Designing a minibinder against a plant glutathione S-transferase

The target is a glutathione S-transferase from a flowering plant (Mesangiospermae), a member of an enzyme family known for attaching glutathione to reactive compounds.

Target sequence: MIIVQYVDETFTGPSILPTDAYERALARFWAVYVDDKWFGSLRGVAAGKTDAEKATALEGVTSGLALLEEAFEKLSKGKGFFGGDTIGYLDIALGSCLGWLRVTEKLSGMSIIDETKLPNIYAWSERFCSDPAVKELMPDTEKLFEFAKMLFAKMSGATAAAPPK

The starting binder has 74 residues and two helices: HEEEEEEEEEEEEEEEERRRRRRRRKIRELFDLRLQMPELQVYLDVFEEEGGDEEVEILRRIIERIKRQMEALL

Backbone model:
């Protein structure tokens, strides 16, 4: 087992997941949470059919970010990323949603990553988006915003009620 | 003896630099794959709402393929 692990690490390159099994399970848990539950809530802020549905979705978004805010110091071990000194698996999972989060803020007029309420997440998001590994891949917010507006108009079934010009 | 220590330090620095380059490349590849997921999830929502069963099936297969590709990078 150990010899197989050593050869694998040498030939496949460094892991984005933590080497410690417990920390690895936590990183995978949070990433699954982000993908399956949290991002669904984020989509619901813009796509909700009623004010009540949008409010429920926003509660899911903010409560999830609050949990990650509280966990950041321990998960990052006091460093700048969830993966520590460098971008790791959870950073990539949450970071891949930042474009849609910014679009959701524009669509709703709300500040979701609020520096006062979420200082760790706010600082992390600036750090992540500026990192050379991901910076050039980050989506253009204006292009994503126009795409989102077109998609959400389609979901409303408002083909006969085209938006005013 | 001093020359041997300097040689070992140079080898360690070169290996560490190769590790950093490989890690950075892996981060970019994984992030590029993951950036596709938000858009696919929104499309899935649209077709689930409209009753597009064939499109939903296709989108679920694409999502699962991307998840497998991401796992292979880990």
């Amino acid at each position: 087992m150990i010899i197989v692990q050593y050869v694998d690490e040498t030939f496949t390159g460094p892991s984005i997941l933590p080497t410690d099994a417990y920390e690895r399970a936590l990183a995978r848990f949070w990433a699954v949470y982000v993908d399956d539950k949290w991002f669904g809530s984020l989509r619901g802020v813009a796509a909700g059919k009623t004010d009540a549905e949008k409010a429920t979705a926003l509660e899911g978004v903010t409560s999830g970010l609050a949990l990650l805010e509280e966990a950041f110091e321990k998960l990052s071990k006091g460093k700048g990323f969830f993966g520590g000194d460098t971008i790791g698996y959870l950073d990539i999972a949450l970071g891949s949603c930042l474009g849609w989060l910014r679009v959701t803020e524009k669509l709703s007029g709300m500040s979701i990553i609020d520096e006062t309420k979420l200082p760790n997440i706010y600082a992390w998001s600036e750090r992540f988006c500026s990192d050379p590994a991901v910076k050039e891949l980050m989506p253009d917010t204006e292009k994503l915003f126009e795409f989102a507006k077109m998609l959400f108009a389609k979901m409303s079934g408002a083909t006969a009620a085209a938006p005013p010009k | 003896h001093e020359e041997e220590e300097e040689e070992e330090e140079e080898e360690e620095e070169e290996e560490e630099e190769r590790r950093r380059r490989r890690r950075r490349r892996k981060i970019r590849e994984l992030f590029d794959l993951r950036l596709q997921m938000p858009e696919l999830q929104v499309y899935l929502d649209v077709f689930e709402e409209e009753g597009g069963d064939e499109e939903v099936e296709i989108l679920r297969r694409i999502i699962e393929r991307i998840k497998r590709q991401m796992e292979a990078l880990l």

The target's site runs from a loop bearing Pro14 and Ile16, across a largely nonpolar patch around Ile92, Phe128 and Leu137, to Trp100, Arg43 and Met155. The binder lays its first helix along this stretch. Every structure and effect described here comes from a computer prediction, and none is measured. Each step makes several swaps in the incumbent, the best binder so far, and is compared with it.

Step 1 makes K26N, F31M and D45V, and predicted binding is weaker. Binder Asn26 loses the lysine's hydrogen bond to the backbone of target Pro14. Met31 reaches less of the nonpolar patch than phenylalanine does, and Val45 cannot form a salt bridge with target Arg43. Any of these losses may contribute.

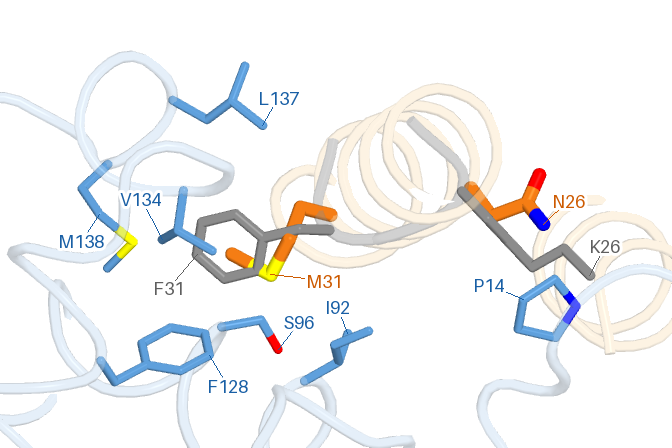
F31M and K26N near target Pro14, Ile92 and Phe128, with old side chains gray, new ones orange and target residues blue. Each close-up shows one of several predicted models, with close polar atoms joined by dashes; the text follows the consensus of the predictions, so the two can differ.

With R23K, L30E and D45R, step 2 is predicted to bind far more weakly. No reliable pose emerges, so the new contacts are unknown. Plausibly, it is costly to put a charge where binder Leu30 meets target Ile92, or a positive side chain opposite target Arg43.

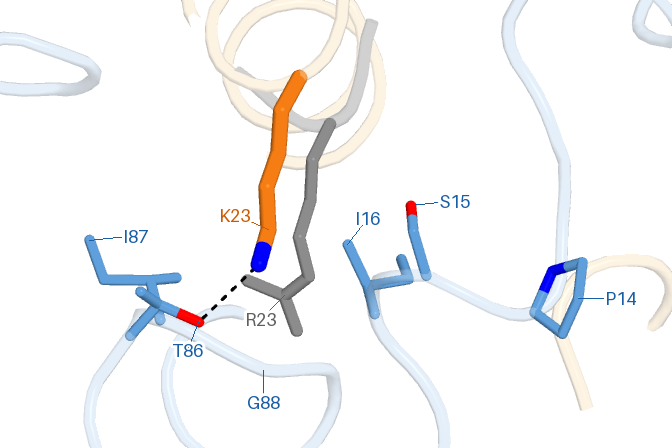
R23K beside target Pro14, Ile16, Thr86 and Ile87.

Step 3 tries R24H, E39Y and Q41N, leaving predicted binding about the same. Binder His24 rests on target Pro132 and Ala133, and Tyr39 adds contact with target Trp100 and Leu144. The shorter Asn41 only grazes target Phe39 and Arg43, and binder Arg28 loses its backbone hydrogen bonds. Gains and losses may cancel.

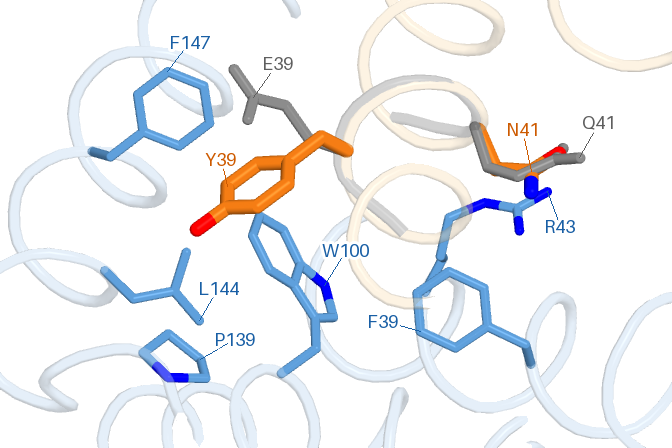
E39Y and Q41N near target Phe39, Arg43, Trp100 and Phe147.

In step 4, R23Y, E49L and L74R make predicted binding far weaker. Binder Tyr23 loses the hydrogen bond to target Thr86, and Leu49 trades a salt bridge with target Lys49 for contact with Met155. Binder Arg74 leaves target Leu17 and sits close to target Arg28, where repulsion between like charges is a likely penalty.

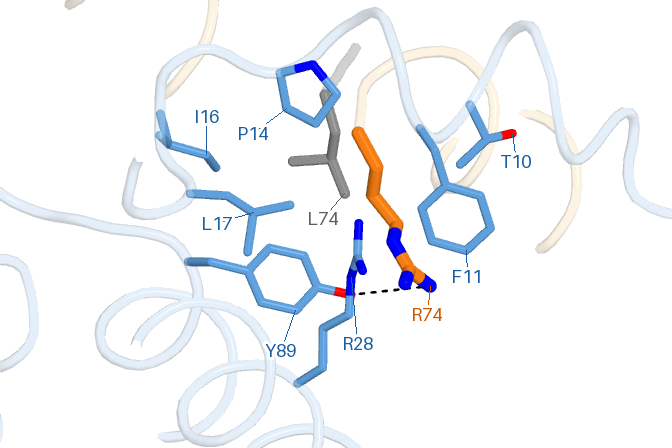
L74R near target Leu17, Arg28 and Tyr89.

Step 5 brings I27F, E71D and L74A, and the design is predicted to bind more weakly. Binder Phe27 no longer touches target Ile16, and Asp71, shorter than glutamate, loses the salt bridge to target Arg28. Ala74 still meets target Leu17 and Tyr89. New salt bridges to target Asp131 and Glu136 apparently do not compensate.

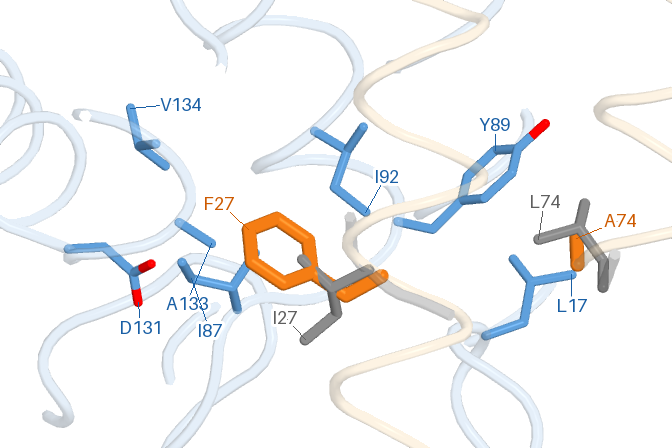
I27F and L74A among target Leu17, Ile87, Tyr89 and Ile92.

Step 6 makes R22M, P38N and E39N, and predicted binding is stronger. Binder Met22 settles on target Pro14, which the arginine hardly reaches. Asn38 hydrogen bonds to the side chain and backbone of target Ser96, and Asn39 to target Trp100. Short amides seem to suit these polar groups, and removing a proline may also steady the helix, though the effects cannot be separated. This design becomes the incumbent.

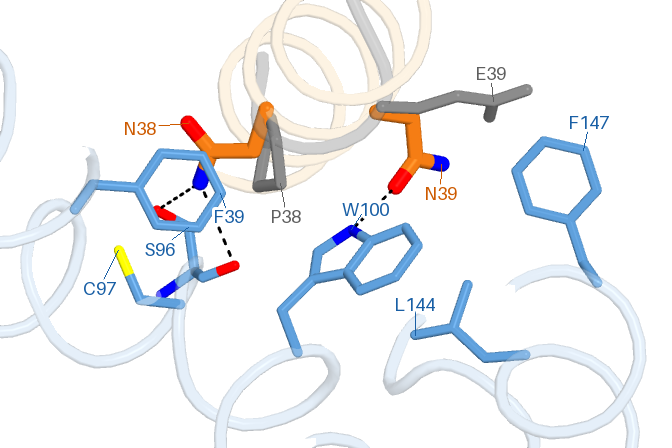
P38N and E39N near target Phe39, Ser96 and Trp100.

After E15Q, R19Y and F31L in step 7, predicted binding is essentially unchanged. Binder position 15 makes no lasting contact either way, while Tyr19 lies against target Pro14. Leu31 loses target Phe128 but keeps the rest of the patch, which may be enough. The incumbent stays.

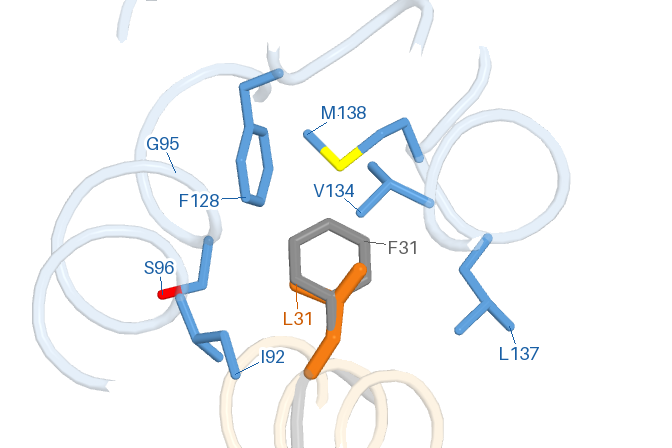
F31L among target Ile92, Phe128, Val134 and Leu137.

Step 8 introduces L35F, V46W and L74W, giving weaker predicted binding. Binder Phe35 keeps target Pro139 but loses Ser96 and Leu137. Both tryptophans add contacts, yet the side-chain hydrogen bond from binder Asn38 to target Ser96 disappears, as does the salt bridge from binder Glu71. The larger rings may unsettle the fit around them.

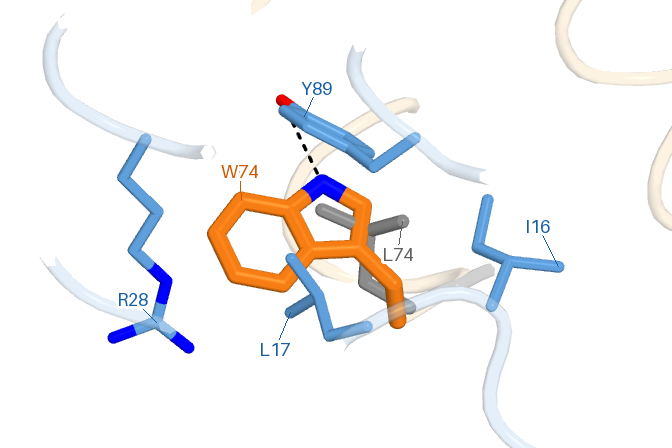
L74W beside target Leu17, Arg28 and Tyr89.

Step 9 combines R19Y, F31L and E71Q, with little change in predicted binding. Binder Tyr19 and Leu31 sit as in step 7. Neutral Gln71 gives up the salt bridge with target Arg28, suggesting that this pair is dispensable and may not explain steps 5 and 8.

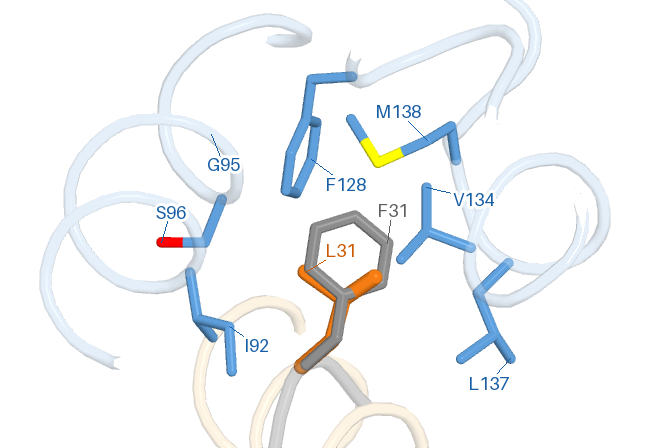
F31L facing target Ser96, Phe128, Leu137 and Met138.

For E11M, K26L and F31L in step 10, predicted binding holds level. Binder position 11 remains out of steady contact, and Leu31 again covers most of its patch. Leu26 keeps target Ile16 without bonding to the Pro14 backbone, so the lysine's hydrogen bond appears optional.

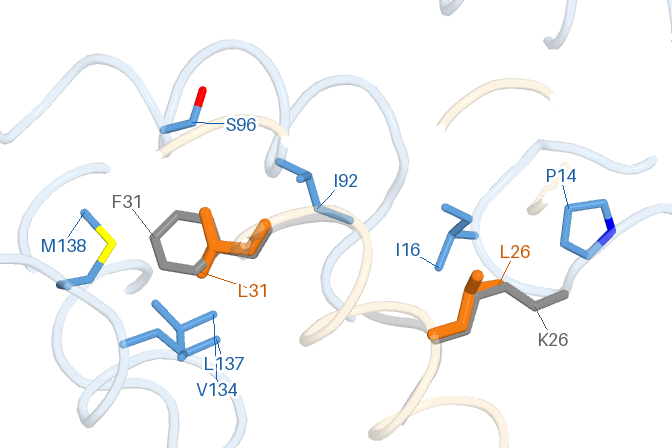
F31L and K26L near target Pro14, Ile16, Ile92 and Leu137.

Step 11 makes R34M, N39D and D45Y and is predicted to bind about as tightly as the incumbent. Binder Met34 loses the salt bridge to target Asp35 but still lies on Ile92 and Ala93. Asp39 keeps the hydrogen bond to target Trp100, and Tyr45 rests on target Arg43 and Ala47. Packing may make up for the lost charge pairs.

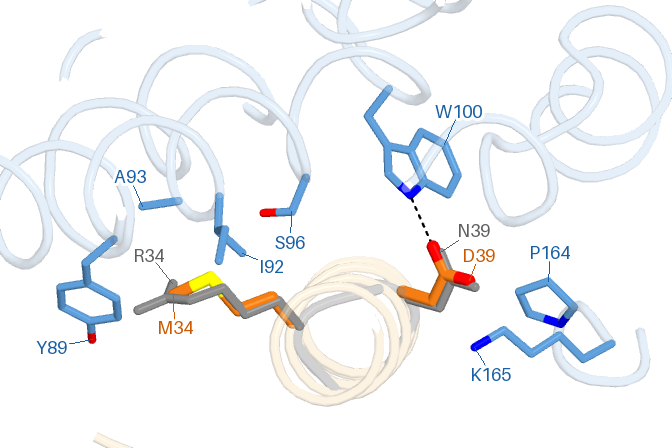
R34M and N39D near target Tyr89, Ile92, Ala93 and Trp100.

With F31R, N38Q and L74F in step 12, predicted binding is far weaker. Binder Arg31 hydrogen bonds to target Ser96 but abandons Phe128, Val134 and Met138. Gln38 keeps only the backbone bond to target Ser96, while Phe74 adds contact with target Ile16. A charge in the nonpolar patch is the likeliest cause, although it is not tested alone.

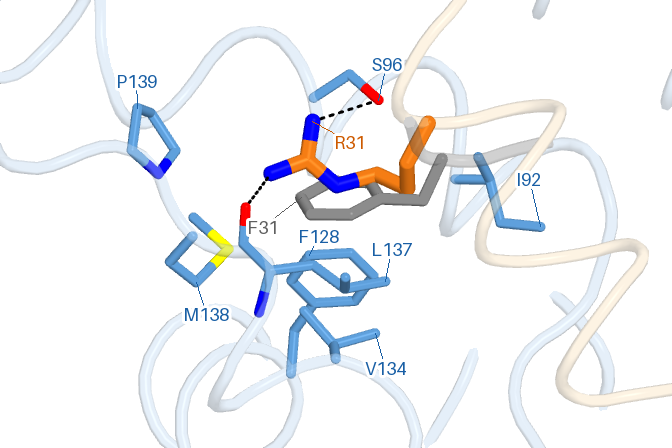
F31R among target Ile92, Ser96, Phe128 and Leu137.

Step 13 tries R28N, F31H and L74M, and predicted binding is comparable. Binder Asn28 retains a hydrogen bond to the backbone of target Ala133, and Met74 adds target Ile16. His31 touches less of the patch but keeps target Phe128 and Val134. A mostly uncharged ring thus seems acceptable here, and lost coverage alone probably does not explain step 1.

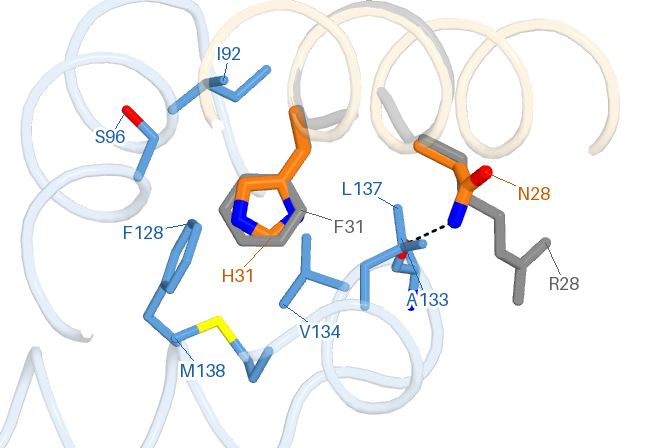
F31H and R28N near target Ser96, Phe128, Ala133 and Val134.

R28E, N38D and V42I, the swaps of step 14, leave predicted binding much as it is. Binder Glu28 loses the arginine's backbone hydrogen bonds, while Asp38 still bonds to the side chain of target Ser96. Ile42 extends to target Phe39 and Leu151, perhaps offsetting the losses.

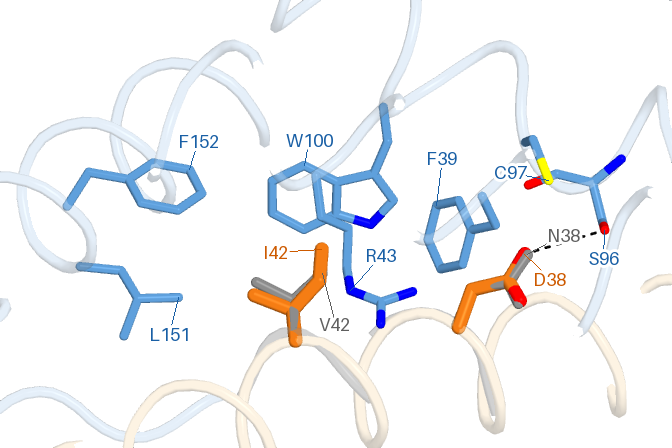
V42I and N38D near target Phe39, Ser96, Trp100 and Leu151.

Step 15 makes R19Q, D45T and E49F, and predicted binding barely moves. Binder Gln19 touches target Pro14. Thr45 replaces the salt bridge to target Arg43 with a hydrogen bond, and Phe49 lies against target Lys49 and Met155. Neither charge pair looks essential when other contacts take its place.

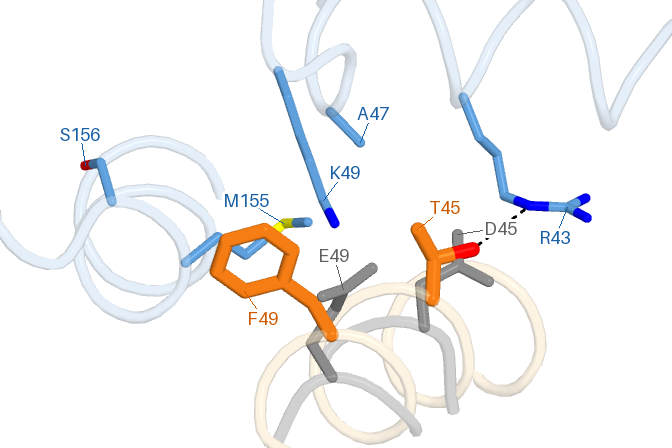
E49F and D45T beside target Arg43, Lys49 and Met155.

In step 16, R19F, R23H and Q41L give similar predicted binding. Binder Phe19 covers target Gly13 and Pro14, and Leu41 keeps the glutamine's contacts. His23 loses the arginine's hydrogen bonds to target Ser15, Thr86 and Ile87. The contacts do not explain why this costs so little, but it cautions against blaming position 23 for steps 2 and 4.

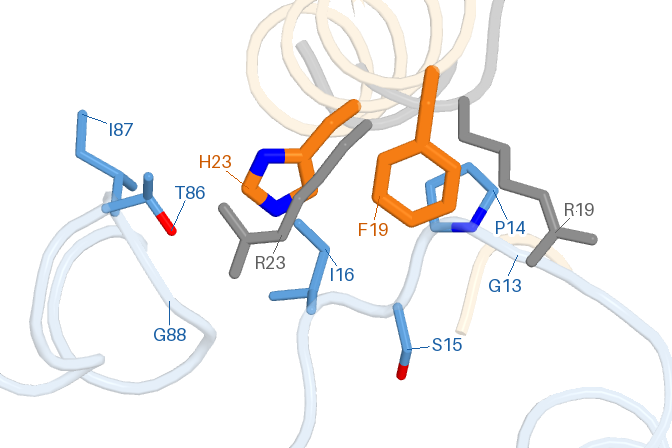
R23H and R19F near target Gly13, Pro14, Thr86 and Ile87.

Step 17 brings R19Y, L30M and E50M, and the design is predicted to bind more tightly. Binder Tyr19 lies on target Pro14, and Met30 adds target Tyr89 to Ile16 and Ile92. Met50 reaches target Met155, Ala158 and Thr159, whereas glutamate only brushes Lys154. Since R19Y also appears in steps 7 and 9 without a gain, the flexible, nonpolar methionines are the likelier contributors. All three swaps pass into the new incumbent.

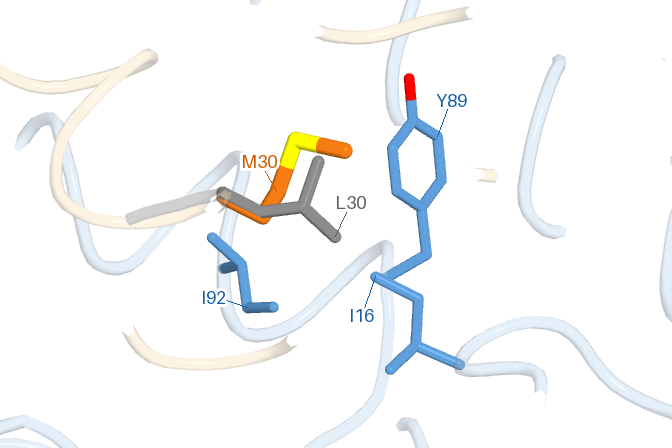
L30M against target Ile16, Tyr89 and Ile92.

Step 18 makes R28Q, L35Q and Y43M, with no clear shift in predicted binding. Binder Gln28 gains a hydrogen bond to the backbone of target Ala133, while Gln35 retains only target Pro139. Met43 meets target Phe147 and Leu151 just as tyrosine does, so a ring seems unnecessary there.

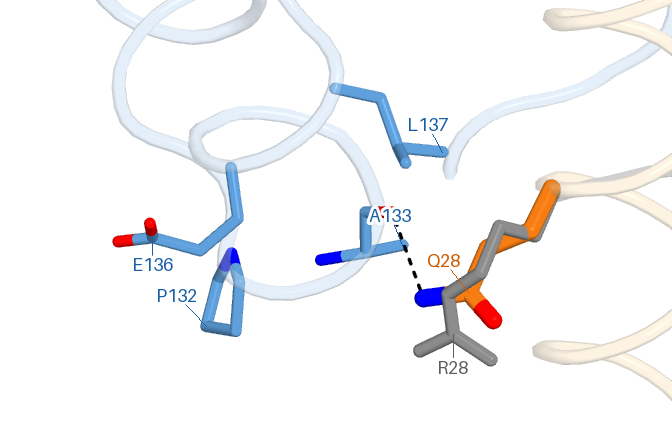
R28Q near target Ala133 and Leu137.

With R24A, R28Q and D32S in step 19, predicted binding stays about the same. Binder Ala24 and Ser32 make little or no contact, and Gln28 again bonds to the backbone of target Ala133. The side chains removed at 24 and 32 touch the target only sparingly, which may be why trimming them matters little.

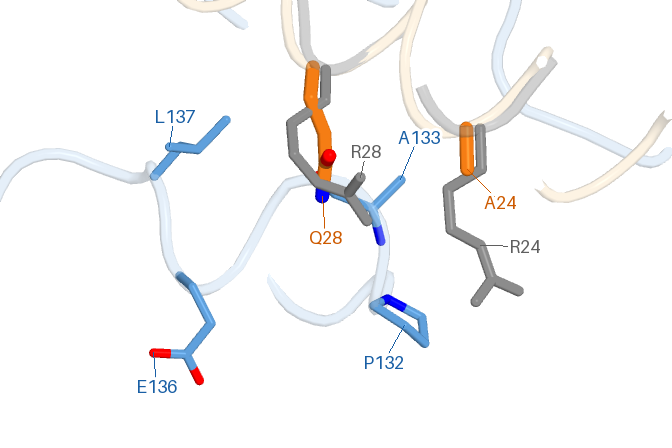
R28Q and R24A near target Pro132, Ala133 and Leu137.

The best design is the incumbent from step 17, carrying R19Y, R22M, L30M, P38N, E39N and E50M. Its interface is modelled with confidence, and it is predicted to bind far more tightly than the starting binder.

Final sequence: HEEEEEEEEEEEEEEEERYRRMRRRKIREMFDLRLQMNNLQVYLDVFEEMGGDEEVEILRRIIERIKRQMEALL

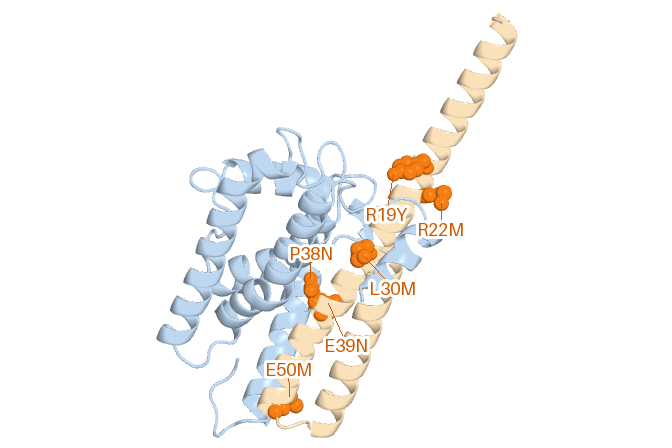
The final complex, with the target pale blue, the binder pale orange and the side chains that differ from the start as orange spheres.

For this target, the predictions favor a long helix with a nonpolar core at binder positions 27, 30 and 31, covering target Ile92 and its neighbors. Isoleucine at 27 and methionine at 30 serve well, and 31 takes phenylalanine, leucine or histidine. Binder positions 38 and 39 suit short hydrogen-bonding side chains, asparagine or aspartate, facing target Ser96 and Trp100. Toward the ends of the site, the favored design has methionine at 22 against target Pro14, methionine at 50 against target Met155, and leucine at 74 against target Leu17 and Tyr89. Individual salt bridges appear replaceable.

The predictions disfavor designs that put a charge at binder position 30 or 31, arginine at 45 or 74 near the target's own arginines, or bulky rings together at 35, 46 and 74. Because every swap comes with others, each of these preferences remains an inference.